Student: The target is TusC, a sulfurtransferase complex subunit from Pasteurellaceae.

Target sequence: MIKLAFIFRQAPHGSSISREGLDALLAATAFCNEDEIAVFFLEDGVFNLLNQQKPEIILQKDFISTFKLLDLYEIEQRYICRQSCEKYQLNSQDFIISCQKIDRTLLLQKLNQAEKILTF

Starting binder sequence: PPPAPQLSAADLRFLRQQLVNAARYVAPRAGPAKKERRMGDLQGLLSDFAPYVSEEFYDDVLGEAREILSQ

Predicted starting complex, target first:
Amino acid sequence: MIKLAFIFRQAPHGSSISREGLDALLAATAFCNEDEIAVFFLEDGVFNLLNQQKPEIILQKDFISTFKLLDLYEIEQRYICRQSCEKYQLNSQDFIISCQKIDRTLLLQKLNQAEKILTF
Amino acid sequence: PPPAPQLSAADLRFLRQQLVNAARYVAPRAGPAKKERRMGDLQGLLSDFAPYVSEEFYDDVLGEAREILSQ
């Protein structure tokens, strides 16, 4: 069951939108169980999960991201769009956390089951 | 040596807040063994940023998280 769905559709570079989305997602655990929260990465949003250890990436304004905290908060409903990964030639070893790779069609079906959807 | 690149004050506040809040999430939900594991997870996460923060910041953040988890 998905009560809250958080969709990340934008790359982290050049804005704080991804940071704001992660902040809202983690804060949602105050009023939703972690097993009722789902996170979706599609289109440019997949870049939020890339390794951030290079200085030229980390020092960009508002770039730092703590998506590894999804593991600690036990938010396990994590989905990434297969077509988006194929478009950018990204594989599971490129990502800092594990997500279930699913077709865009299945991703949209899961979103239709969510009570509320927030997009970043 | 050239000055080490450093995270901005805003980025440091964000990073600290995220780790402290995570410790506050874990503290009422975990037994001692899980708390020890989660403390290690927080240390690992902060270590990704170690080249970009002061030693004082690193120690202060981990100290605060450890204090919260020791409740």

Tutor: All the structures and binding effects here come from computation rather than measurement.

Student: What does L7→K do to the binder?

Tutor: It is predicted to destabilize the complex, so the starting sequence remains our working design. L7 sits in a binder loop and rests against the target's I64, whereas lysine only grazes target L59. Binder F14 also loses its contact with I64. A charged side chain probably makes a poor cover for this nonpolar patch.

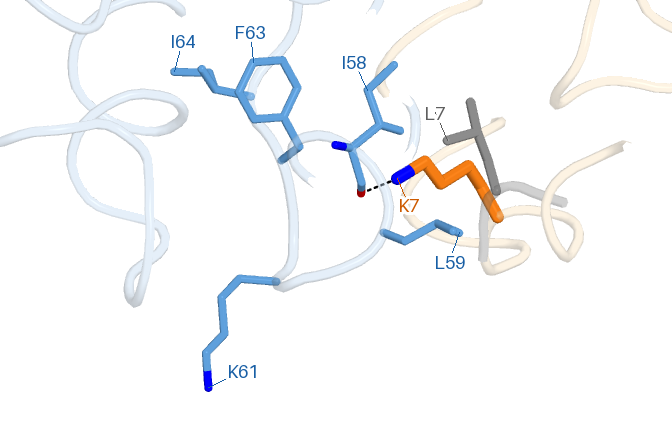
Binder mutation L7→K, with the old side chain in gray, the new one in orange, and target residues I58, L59, K61, F63 and I64 in blue. In every panel, a dashed line is a polar contact in that particular model; some don't hold up in repeat predictions, and the text doesn't count them.

Student: How about L15→P, in the binder's first helix?

Tutor: This mutation is also predicted to destabilize the complex. Leucine only brushes the target's I64 and T66. Proline sits against I64, but the binder shifts and its D11 loses a salt bridge to target R19. Proline cannot donate a backbone hydrogen bond, so it may distort the helix.

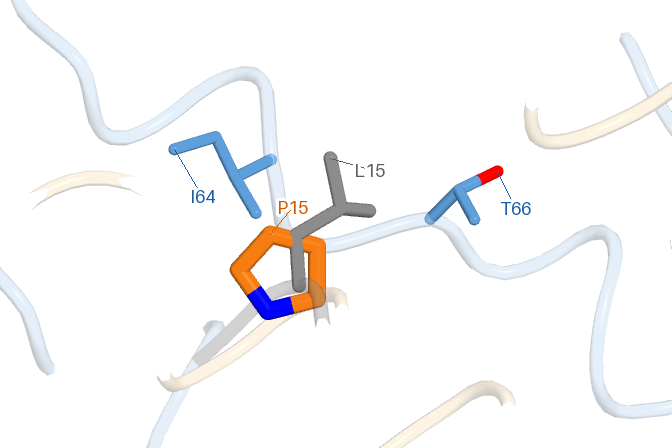
L15→P beside the target's I64 and T66.

Student: Further along that helix, what happens with Y25→F?

Tutor: Predicted stability is about the same, and the working design keeps tyrosine. Both rings lie against the target's T29 and Y73. Removing the hydroxyl costs the hydrogen bonds to target E34 and the Y73 backbone, which suggests that they add little.

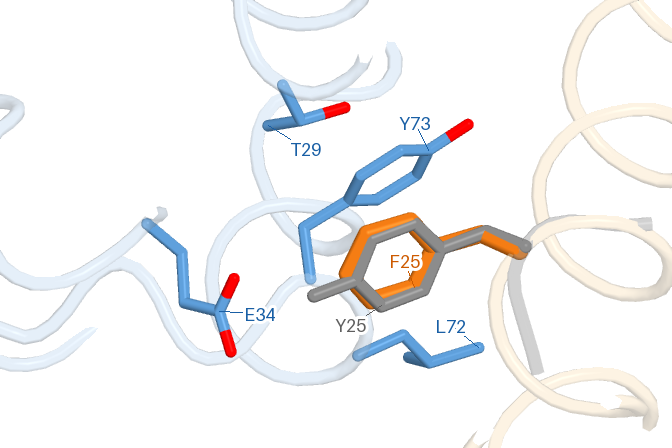
Y25→F with target residues T29, E34, L72 and Y73.

Student: And R38→I, in the binder's second helix?

Tutor: That one is predicted to destabilize the complex. Isoleucine still touches the target's L72 but cannot replace arginine's salt bridge to E74. Binder A22 and Y25 also lose hydrogen bonds to target Y73. The missing charge pair is a likely cause.

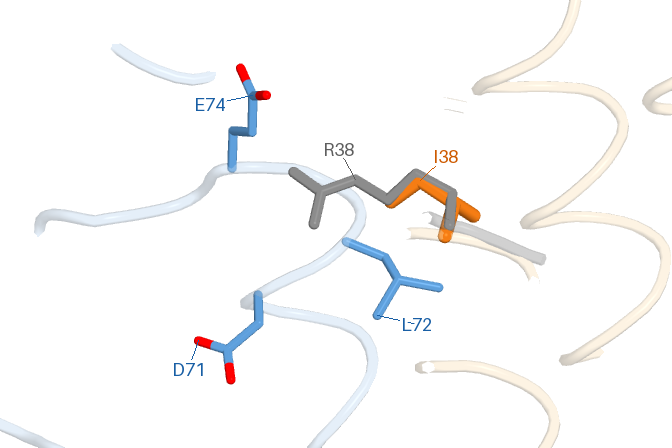
R38→I near the target's D71, L72 and E74.

Student: What comes of F14→W, back in the first helix?

Tutor: Tryptophan is predicted to stabilize the complex, and this mutant becomes the working design. Phenylalanine contacts the target's R19 and I64, while tryptophan contacts R19 and T66. The binder repositions, bringing its F49 against target T66 and its Y52 against I64, although its P5 and L7 lose contacts. The broader ring may cover the arginine better, but the benefit could also come from the rearrangement.

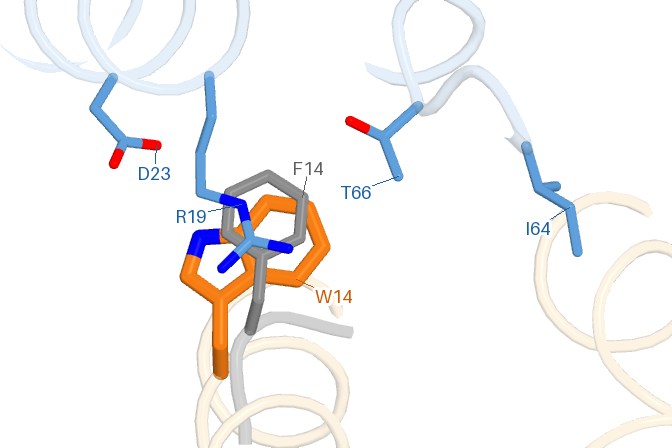
F14→W among target residues R19, D23, I64 and T66.

Student: With W14 in place, what does Y52→R do?

Tutor: It leaves the predicted stability essentially unchanged and is not carried forward. In the working design, this loop tyrosine leans on the target's K61 and I64. Arginine only skims K61 and D62, while binder W14 gains a contact with target D23. The ring at position 52 seems dispensable.

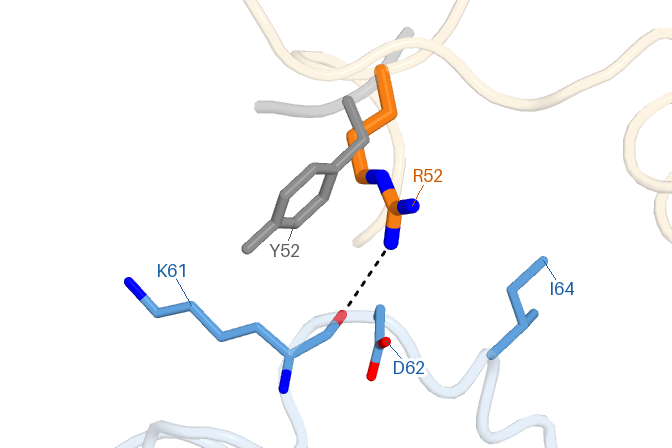
Y52→R alongside the target's K61, D62 and I64.

Student: What about A22→D, in the first helix?

Tutor: Aspartate is predicted to destabilize the complex severely. Like alanine, it sits against the target's L72 and Y73, but the binder moves and its Y25 loses hold of target T29, E34 and Y73. A larger, charged group is probably hard to bury in this snug, largely nonpolar spot.

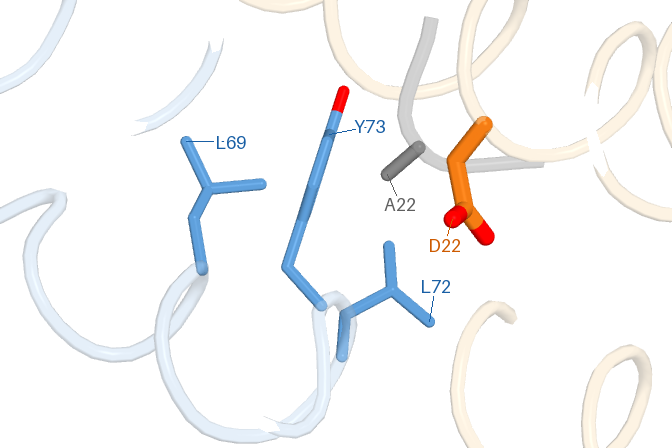
A22→D with target residues L69, L72 and Y73.

Student: How does the Y25→I mutant fare?

Tutor: The complex is predicted to be strongly destabilized. Isoleucine keeps the contact with the target's Y73 but loses those with T29 and E34, and a new salt bridge from binder R29 to target E34 does not compensate. Since phenylalanine does without the E34 hydrogen bond, the likelier problem is losing the ring's reach and flat surface.

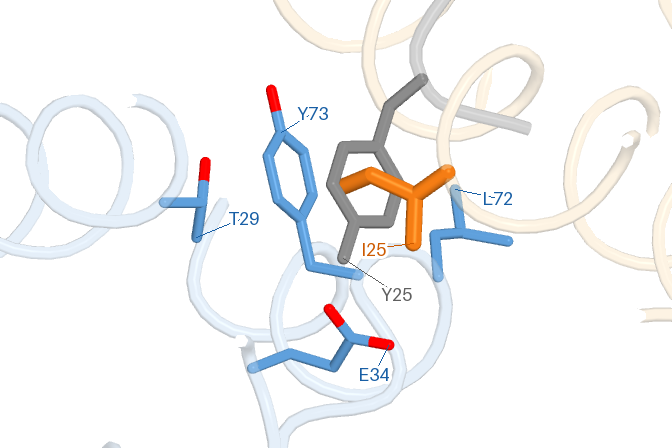
Y25→I beside the target's T29, E34, L72 and Y73.

Student: And D59→R, in the binder's third helix?

Tutor: No real change in stability is predicted, so aspartate stays. Neither side chain makes lasting contact with the target, which may be why even a charge reversal is tolerated.

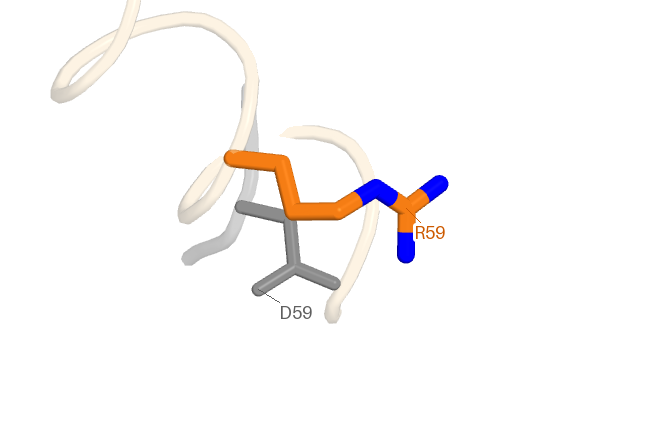
D59→R on the binder, with no target residue close enough to be drawn.

Student: What is the effect of L42→Y, in the second helix?

Tutor: It is predicted to destabilize the complex greatly. Both side chains meet the target's L72, and binder L7 and K34 even gain contacts with target I64 and E74, respectively. The contacts do not explain the result, though tyrosine may be too bulky or polar for this position.

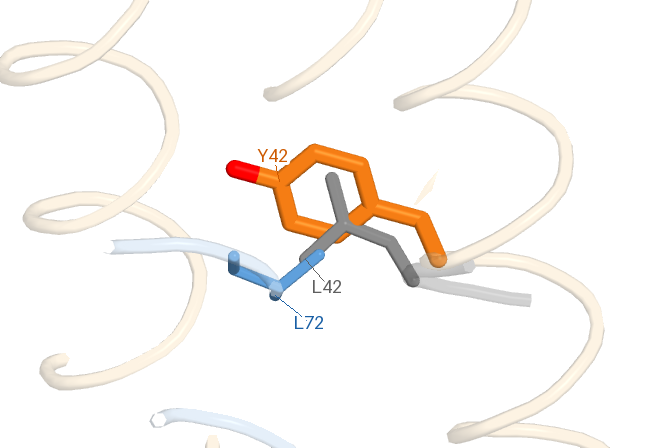
L42→Y next to the target's L72.

Student: What about its neighbor, with D41→A?

Tutor: The modelled complex is about as stable as before, and the mutation is not kept. Aspartate rests against the target's L72, which alanine hardly reaches. As the binder shifts, its K34 loses a salt bridge to target E74 and its Y25 a hydrogen bond to E34. Meanwhile, binder W14 reaches target L69 and binder Q18 gains a backbone hydrogen bond to Y73, so the changes may offset each other.

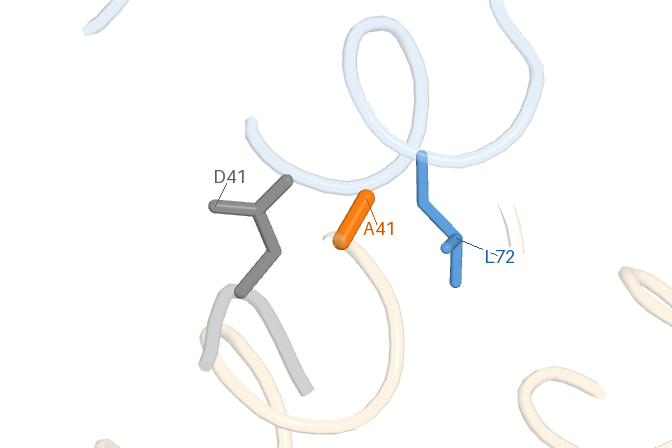
D41→A with target residue L72.

Student: What happens with Y25→H?

Tutor: Histidine is predicted to destabilize the complex, though less than isoleucine. It keeps the hydrogen bond to the target's E34 and the contact with Y73, but no longer touches T29. Together, the variants suggest that a large, mostly nonpolar ring spanning T29 and Y73 matters more than hydrogen bonding.

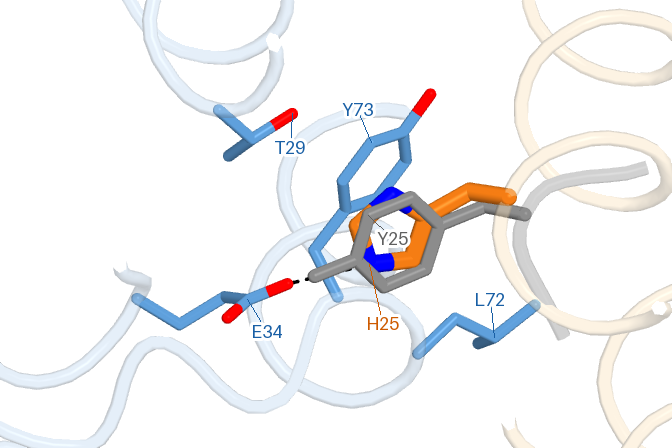
Y25→H among the target's T29, E34, L72 and Y73.

Student: And L45→I, in the second helix?

Tutor: This mutation is predicted to stabilize the complex, and it joins W14 in the working design. Leucine contacts the target's K68 and L69, and isoleucine extends that to L72. Binder P5 also regains target L59, and binder L7 settles against I58 and I64, although binder W14 and Y52 part from T66 and I64, respectively. The two side chains are the same size and both nonpolar, so branching nearer the backbone probably gives a better fit.

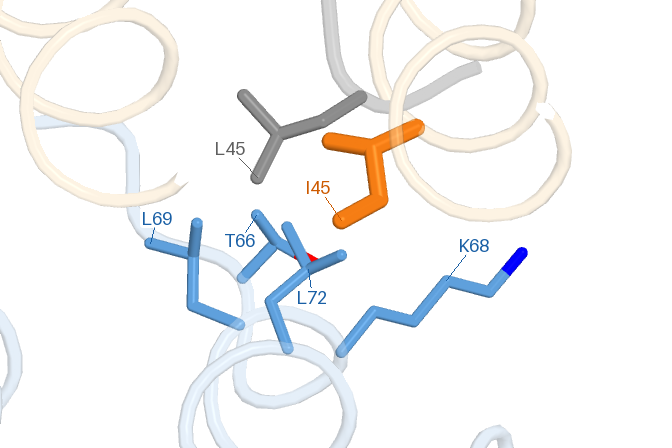
L45→I with target residues T66, K68, L69 and L72.

Student: On that background, what does Y52→Q do?

Tutor: Its predicted effect is roughly neutral, so tyrosine remains. Tyrosine now lies along the target's Q53, P55 and I58 and hydrogen-bonds to the Q53 backbone, while glutamine finds no consistent partner. Binder L7, D11 and W14 pick up target F63, which may compensate. As with arginine, the interface appears to manage without this ring.

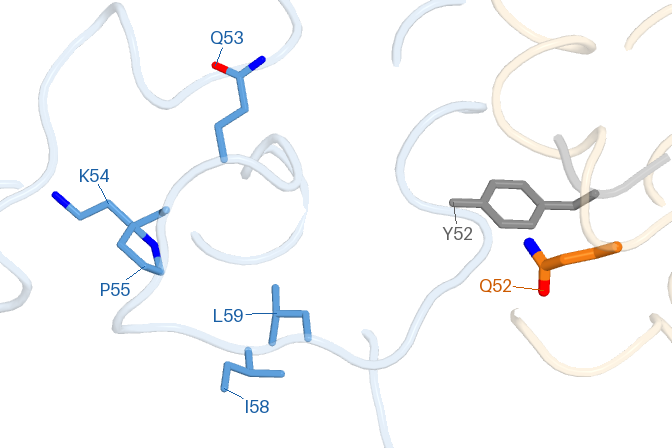
Y52→Q near the target's Q53, K54, P55, I58 and L59.

Student: How does R38→V compare with the working design?

Tutor: Valine is predicted to destabilize the complex. It preserves the contact with the target's L72 but gives up the E74 salt bridge, and the binder shifts. Isoleucine loses the same pairing, which supports the idea that this position needs a long, positively charged side chain.

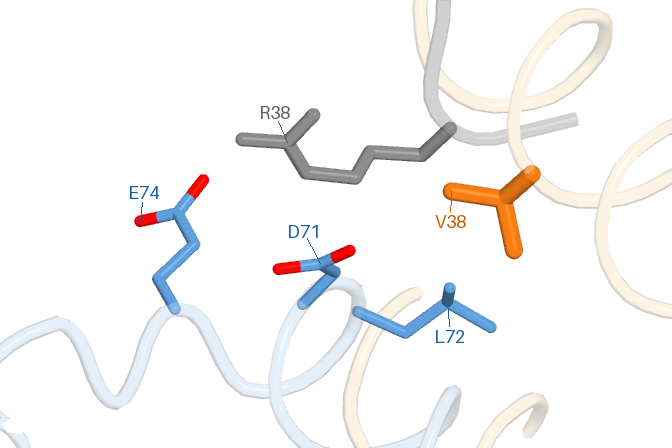
R38→V beside target residues D71, L72 and E74.

Student: What does L42→Y do now that I45 is present?

Tutor: Again, it is predicted to destabilize the complex sharply, and leucine stays. Tyrosine keeps leucine's contact with the target's L72. Farther away, binder W14 gains target D23 and T66, while binder P5 and L7 lose L59 and I58, and binder D11 loses a hydrogen bond to the I64 backbone. A large penalty on both backgrounds suggests a poor local fit, although the contacts do not reveal it.

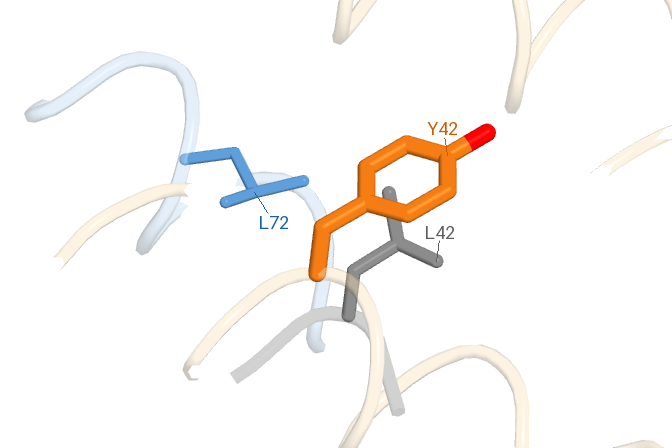
L42→Y shown with the target's L72.

Student: Which design ranks highest overall?

Tutor: The one carrying F14→W and L45→I. Together, they are predicted to stabilize the complex greatly relative to the start, and the interface is modelled with confidence.

Final binder sequence: PPPAPQLSAADLRWLRQQLVNAARYVAPRAGPAKKERRMGDLQGILSDFAPYVSEEFYDDVLGEAREILSQ

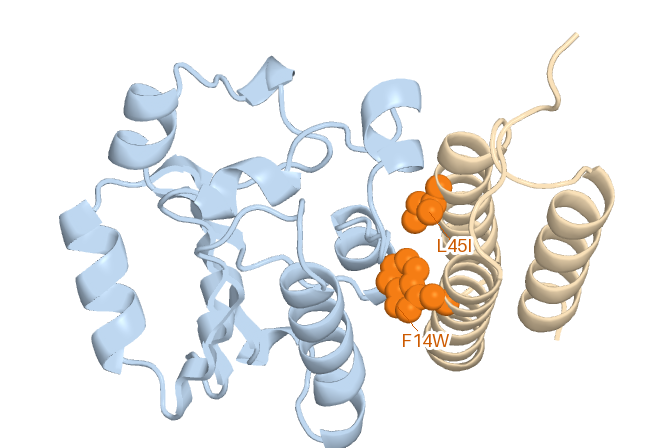
The whole final complex, with the target in pale blue, the binder in pale orange, and the changed side chains W14 and I45 as orange spheres.

Student: So what does this target want from a binder?

Tutor: The predictions favor closely fitted nonpolar side chains over the target's L69, L72 and Y73: a small alanine at binder position 22, leucine at 42 and isoleucine at 45. They also favor aromatic rings on the first helix, with tryptophan at 14 against target R19, and tyrosine or phenylalanine at 25 across target T29 and Y73. Around this core, they prefer leucine at binder position 7 near target I64, and arginine at 38 to pair with target E74. Binder D11 and D48 form salt bridges with target R19 and K68, and binder F49 covers target I58 and I64, but no mutant tests those positions directly.

Binder positions 41, 52 and 59 tolerate the replacements tried. For predicted stability, avoid lysine at 7, proline at 15, a negative charge at 22, isoleucine or histidine at 25, short nonpolar side chains at 38, and tyrosine at 42.